Variants of a minibinder against a putative gamma-glutamylcyclotransferase

The target is a putative gamma-glutamylcyclotransferase from Dikarya.

Target sequence: MAKQAAVPRPLFIYGTLRALPLLAWALTGDPSNTSVVARLTRPAKVYGYARYSLKGFDYPAVIKHPDASSSVDGYLLDLETVSQRKKLDDFEGETYKVTPALVELQVGSTVEADIYLWDGDIEGLSEEPWELDTFVKERLEDWIDLFEGMELVGEDSDTI

Starting binder sequence: MIIKNVRLSEEIQDELLEFFKRFGLDLTREELADLVHEVAKKIGLKEMMFNVREGKIPPGKFEKALRELQAEGVIPKEYKLK

The two are predicted to dock like this:
């Protein structure tokens, strides 16, 4: 048996990180590495949750929903390293609470994973849909321009 | 230019300095570098950076995050947070 590996739990993403250039930047620092990060994703859904837009902001919020059939589409992200997980946790922050969830893959199997649930102010949540395609068309370029102006580094750049 | 824990362009540094000044934090560039990483850990790069240019208060728990960082010694106690 191999030494216990520090492989993070799979992560369900449902918002702006579904935009591959943004995911690539967050994981690698280079938004052009879309092919590299796309290999980590599989189409998926979660049930018992709802995705809301946040009025005046480009990113959505997901919270638990009492209707068990309420679903959110997204990707199941199979991260390879703890460093990759830390980068995404730092991207989303503690306003999103990491919570265990059962994720259903498009092929029908179920995976135990984590989801970022909104833990911020709820007064700004809106029933208006948040759409990935709208974000990509209208906002993604501005976000990429903004984030390309920065890089998080530590004592060893390989760990970030 | 490399700043401890964060590599930022001068343009981004200027925008962040103005953003934090709105909350009573008249930071040096060195203090900015130390702060940005810690704020990102609490509210996320997403909320912080997107809202910096828009001049908006992040909808998360931004003010709480700043007060926690001051209590933890990341933000000097002499700053009066707004």
């Amino acid at each position: 048996m191999a030494k216990q590996a520090a492989v993070p739990r799979p992560l369900f993403i449902y918002g702006t990180l579904r935009a591959l250039p943004l995911l690539a930047w967050a994981l690698t620092g280079d938004p052009s590495n879309t092919s590299v990060v796309a290999r980590l994703t599989r189409p998926a859904k979660v049930y018992g949750y709802a995705r809301y837009s946040l009025k005046g902001f480009d990113y959505p919020a997901v919270i638990k929903h009492p209707d068990a059939s309420s679903s959110v589409d997204g990707y199941l992200l199979d991260l390879e390293t703890v460093s990759q997980r830390k980068k995404l946790d730092d991207f989303e922050g503690e306003t999103y609470k990491v919570t265990p969830a059962l994720v259903e893959l498009q092929v029908g199997s179920t995976v135990e994973a984590d989801i970022y649930l909104w833990d911020g102010d709820i007064e700004g949540l809106s029933e208006e849909p948040w759409e990935l395609d709208t974000f990509v068309k209208e906002r993604l370029e501005d976000w990429i321009d903004l984030f390309e102006g920065m890089e998080l580094v530590g004592e060893d750049s390989d760990t970030i | 230019m490399i700043i401890k824990n964060v590599r930022l362009s001068e343009e981004i540094q200027d925008e962040l300095l103005e953003f934090f000044k709105r909350f009573g934090l008249d930071l040096t560039r060195e203090e900015l570098a130390d702060l940005v990483h810690e704020v990102a850990k609490k509210i996320g790069l997403k909320e912080m950076m997107f809202n910096v240019r828009e001049g908006k208060i992040p909808p998360g728990k931004f003010e709480k995050a700043l007060r926690e960082l001051q209590a933890e010694g990341v933000i000097p106690k002499e700053y009066k947070l707004k």

Every structure and every effect on binding described here is computed rather than measured.

Is the interaction with the target likely to be reinforced by the binder substitution Asn51Met?

Prediction: No, it is likely left as is. In the binder's third helix, Asn51 rests against target Phe57 and hydrogen-bonds to target Tyr59. Methionine keeps neither contact, but binder Pro58 and Glu47 take them over, which may compensate. The starting design remains the baseline, the best design so far.

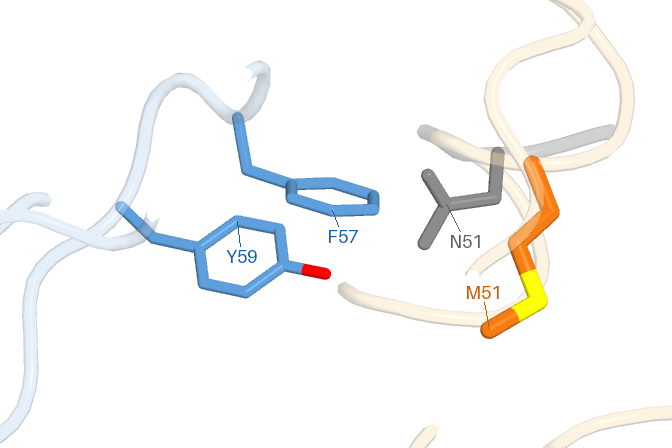
Asn51Met beside target Phe57 and Tyr59, with the old side chain in gray, the new one in orange and target residues in blue. Here and below, any dashes link polar atoms that lie close in one sampled model; some don't hold up in repeat predictions, and the text doesn't count them.

Does Gly44Ser improve binding to the target?

Prediction: No, it makes modelled binding worse. Binder Gly44 lies in a loop that grazes target residues Asp90 through Gly93, and the mutant cannot be placed reliably on the target. A side chain may crowd this spot or disfavor the loop's shape.

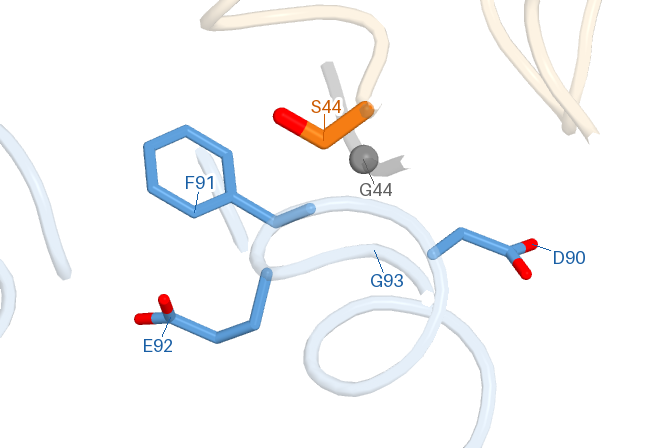
Gly44Ser beside target Asp90, Phe91, Glu92 and Gly93.

Would the Lys56Asp mutant outcompete the baseline for the target?

Prediction: Plausibly not; they look evenly matched. Lys56, in a binder loop, hydrogen-bonds to the target's Gly56 backbone and leans on its Phe57. Aspartate loses both contacts, perhaps offset by new ones from binder Glu47 to target Phe57 and Tyr59. The baseline stands.

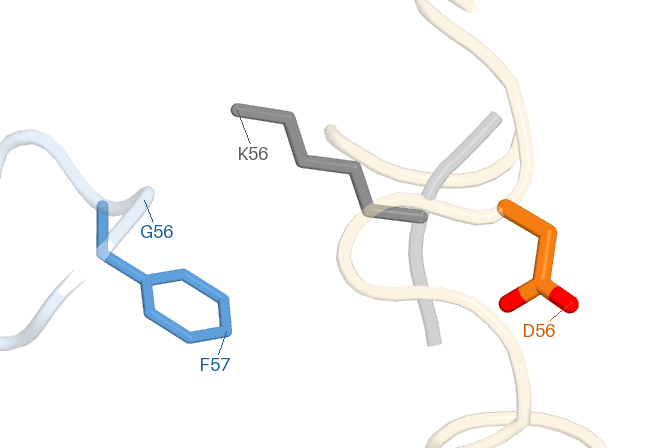
Lys56Asp beside target Gly56 and Phe57.

Does Ile3Lys confer improved recognition of the target?

Prediction: Yes, predicted recognition improves. In the binder's opening loop, Ile3 only brushes target Val153. Lysine, longer and positively charged, forms a hydrogen bond to the target's Gly154 backbone and a salt bridge with its Glu155, so it appears to suit this acidic tail. The mutant becomes the baseline.

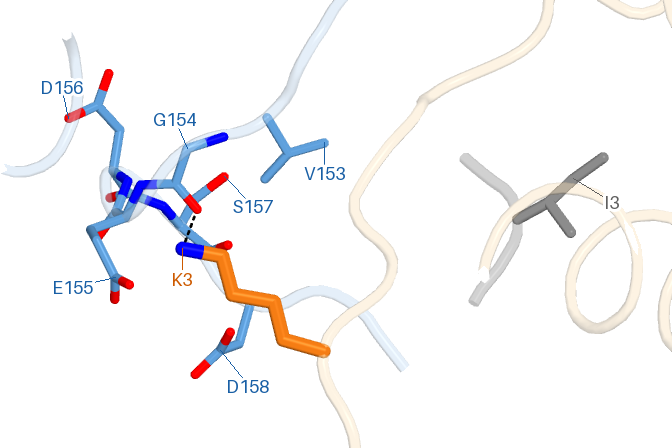
Ile3Lys near target Val153 through Asp158, with the old binder laid onto the new pose.

Is the Arg7Glu mutant a stronger binder than the baseline?

Prediction: No, it is predicted to be far weaker. Arg7, in the binder's first strand, pairs backbone to backbone with target Glu151 and lies against target Val153. Glutamate loses both contacts, and nearby binder Asn5, Ser9 and Ile12 lose contacts too. Repulsion from target Glu151 may contribute to this loosening.

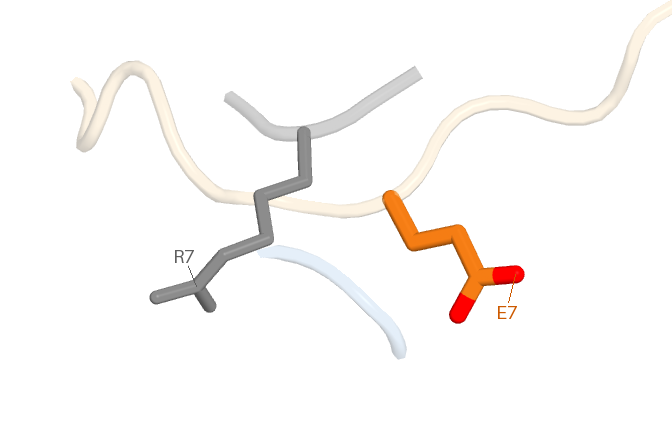
Arg7Glu, with the old binder laid onto the new pose and no target residue close enough to draw.

If we introduced Val6His, should we expect the binder to improve?

Prediction: No, expect a decline. Binder Val6, in the same strand, only skims target Met150 through Val153. Histidine finds no lasting contact, and binder Asn5, Arg7 and Ser9 lose their backbone hydrogen bonds to the target. Valine favors strand geometry and may keep these neighbors aligned.

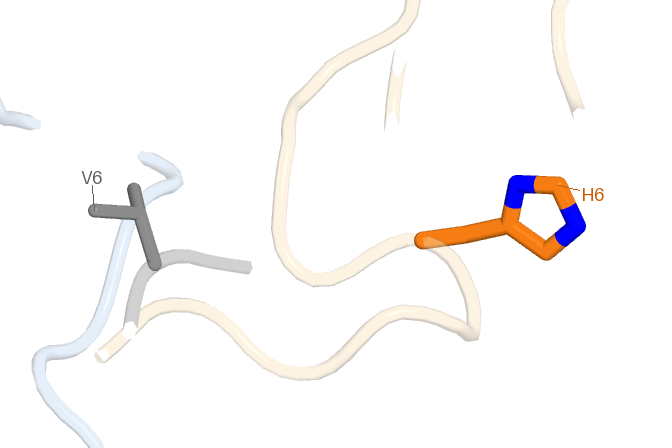
Val6His, with the old binder laid onto the new pose and no target residue near enough to show.

Is the interaction with the target likely to be reinforced by Lys3Gln?

Prediction: No, it is likely undermined. Glutamine gives up this binder loop's hydrogen bond to target Gly154 and its salt bridge to target Glu155. Since isoleucine also falls short of lysine, positive charge seems to matter more here than polarity alone.

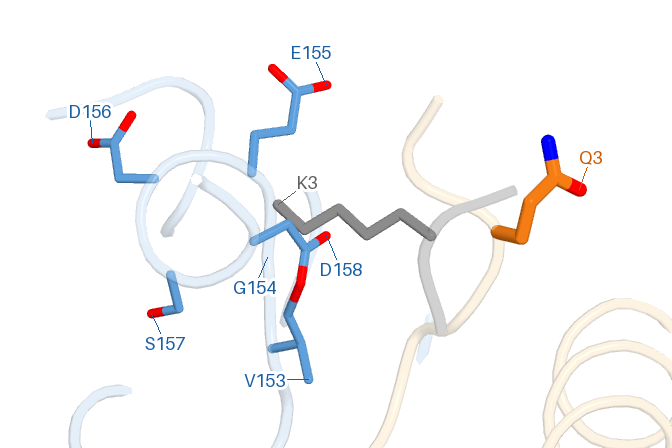
Lys3Gln near target Val153 through Asp158.

Does Arg7Met improve binding to the target?

Prediction: No, it makes computed binding worse. Methionine preserves the binder strand's backbone bond to target Glu151 and its packing against target Val153, which may be why it costs less than glutamate. These unchanged contacts do not explain the decline, though losing a positive charge near the target's acidic tail could.

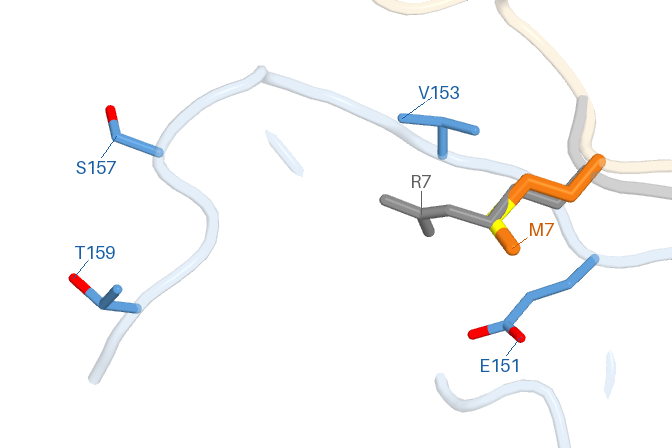
Arg7Met beside target Glu151, Val153, Ser157 and Thr159.

Would the Gly44Ile mutant outcompete the baseline for the target?

Prediction: No, plausibly it would lose by a wide margin. With a bulky, branched residue in the binder loop facing target Asp90 through Gly93, no dependable bound arrangement emerges. Together with the serine result, this suggests that the loop needs glycine's small size or flexibility.

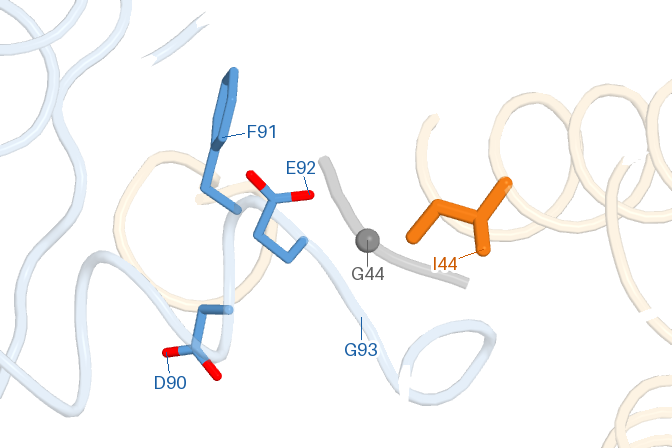
Gly44Ile beside target Asp90 through Gly93, with the mutant laid onto the earlier design's pose.

Does Met49Leu confer improved recognition of the target?

Prediction: No, predicted recognition worsens. From the binder's third helix, Met49 covers target Leu146, Phe147 and Met150. Leucine no longer reaches Leu146, and binder Ser9 and Ile12 lose their hold on target Gly149. Methionine's longer, flexible chain may fit this hydrophobic patch better.

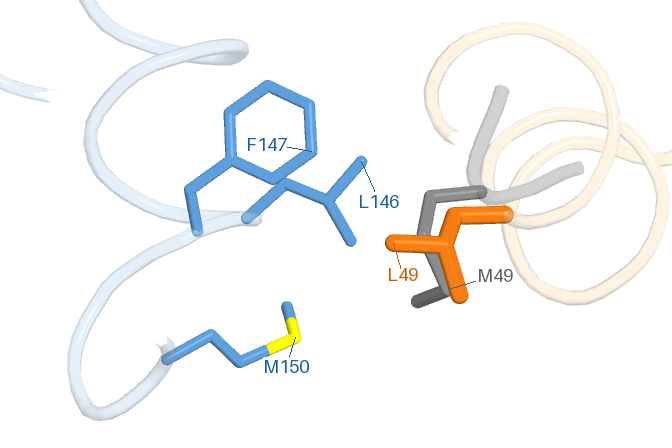
Met49Leu beside target Leu146, Phe147 and Met150.

Is the Lys46Tyr mutant a stronger binder than the baseline?

Prediction: No, it is modelled as weaker. Lys46, in the binder's third helix, lies among the target's Tyr59, Phe91 and Trp143, with a backbone bond to Phe91 and a salt bridge to target Glu92. Tyrosine adds hydrogen bonds to target Asp58 and Trp143 and finds new packing, but these apparently cannot replace the lost backbone bond and salt bridge.

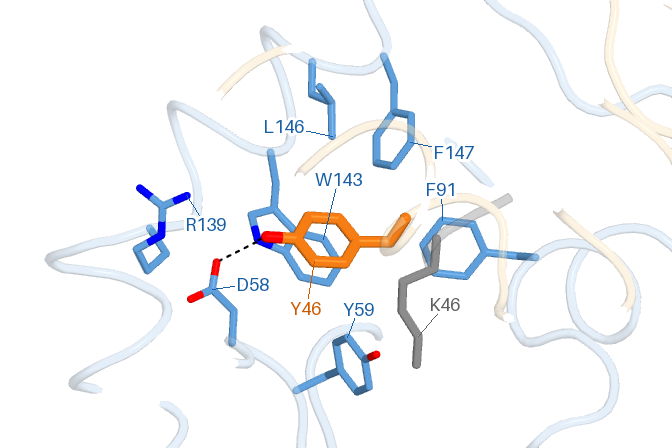
Lys46Tyr among target Asp58, Tyr59, Phe91, Trp143, Leu146 and Phe147.

If we introduced Lys46Val, should we expect the binder to improve?

Prediction: No, expect a steep decline. Valine touches target Phe91, Trp143 and Phe147, but loses the same backbone bond and salt bridge without gaining tyrosine's hydrogen bonds. Binder Lys42 and Leu45 also lose backbone bonds to the target. The site seems to reward both reach and positive charge.

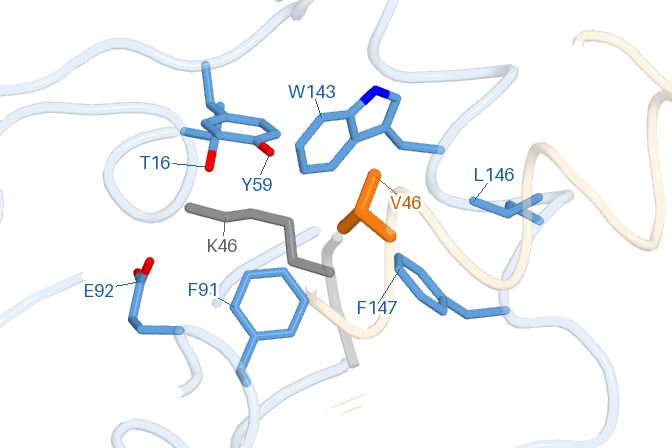
Lys46Val among target Tyr59, Phe91, Glu92, Trp143 and Phe147.

Is the interaction with the target likely to be reinforced by Leu45Arg?

Prediction: No, it is likely to be severely undermined. Leu45, in the binder's third helix, nestles among target Trp25, Phe91, Phe147, Met150 and Leu152, while its backbone bonds to target Asp90 and Phe91. The mutant has no reliable placement, probably because this hydrophobic pocket cannot accommodate a large, charged side chain.

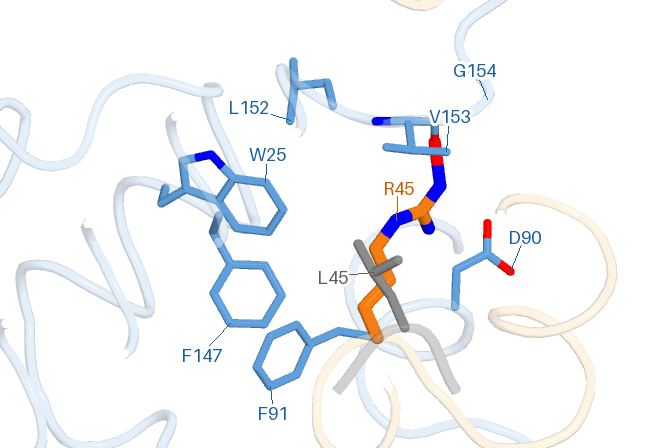
Leu45Arg among target Trp25, Asp90, Phe91, Phe147 and Leu152.

Does Arg7Gly improve binding to the target?

Prediction: No, it makes predicted binding much worse. The binder strand loses its contacts with target Glu151 and Val153, and Gly7 merely grazes target Gly149. Binder Asn5 and Ser9 lose their backbone bonds as well. Glycine may leave the strand too flexible to stay paired.

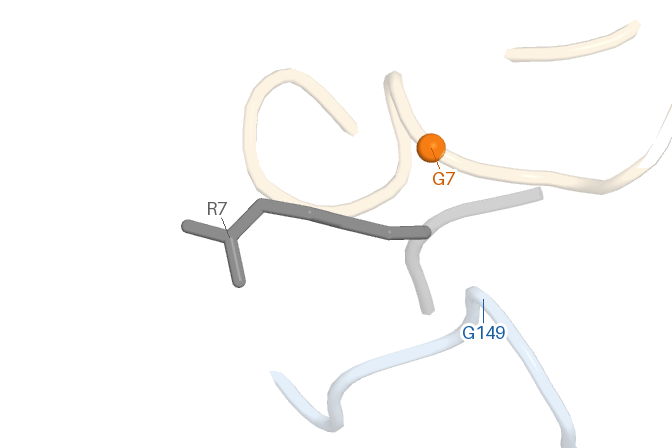
Arg7Gly near target Gly149, with the old binder laid onto the new pose.

Would the Ala40Val mutant outcompete the baseline for the target?

Prediction: Yes, plausibly it would. Ala40, in the binder's second helix, hardly reaches target Asp90 and Gly93, whereas valine settles against Asp90. Binder Lys41 and Lys42 also gain backbone bonds to target Glu94 and Thr95, suggesting that the extra bulk helps seat the helix. This substitution joins Ile3Lys in the baseline.

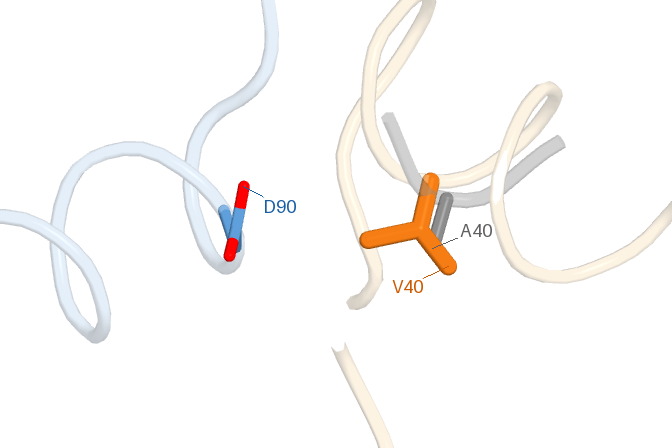
Ala40Val beside target Asp90.

Does Ile12Lys confer improved recognition of the target?

Prediction: Yes, modelled recognition improves. In the binder's first helix, lysine keeps isoleucine's packing against target Gly149 and Met150 and adds hydrogen bonds to the backbone of target Leu146 and Glu148. Its amino group suits backbone carbonyls, which may outweigh the loss of the bonds that binder Lys41 and Lys42 have just gained. The substitution is kept.

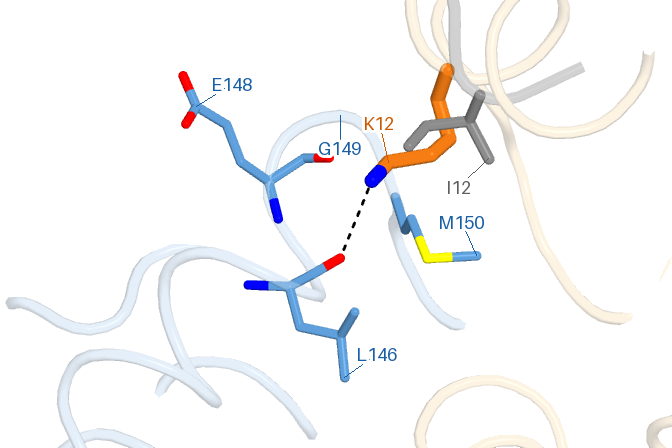
Ile12Lys beside target Leu146, Glu148, Gly149 and Met150.

The best design overall is Ile3Lys/Ile12Lys/Ala40Val. It is predicted to bind far better than the starting design, and its interface is modelled with confidence.

Final binder sequence: MIKKNVRLSEEKQDELLEFFKRFGLDLTREELADLVHEVVKKIGLKEMMFNVREGKIPPGKFEKALRELQAEGVIPKEYKLK

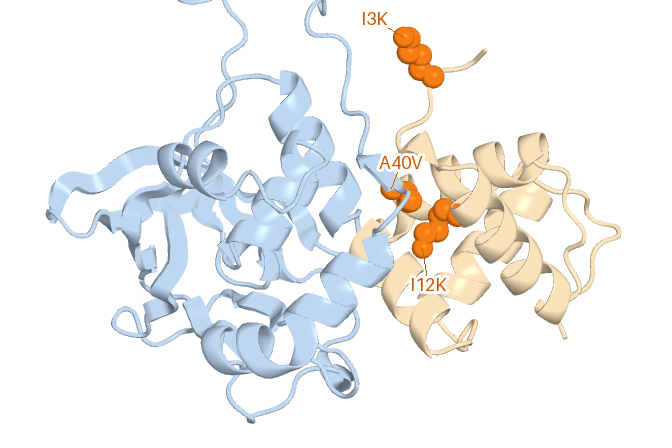
The whole final complex, with the target in pale blue, the binder in pale orange and the side chains that differ from the start as orange spheres.

What does this target want from a binder?

The predictions favor two main areas of contact. In one, binder residues 5 to 9 pair their backbone with target Gly149 through Val153, supported by a strand-forming valine at position 6 and a long, positive arginine at 7. On either side, lysine is favored at binder positions 3 and 12, although the contacts of Lys3 with the target's acidic tail do not persist in the final model.

In the other, the binder's third helix meets a largely aromatic and hydrophobic surface. Here the predictions favor leucine at binder position 45 to fill the pocket, lysine at 46 to reach target Glu92, and flexible methionine at 49, with valine at 40 and glycine at 44 leading into the helix.

The predictions argue against adding a side chain at binder position 44, placing arginine at 45, shortening the reach of 49, putting histidine at 6, or removing the positive charge at 3, 7 or 46. Binder positions 51 and 56 look more tolerant, on the evidence of one substitution each.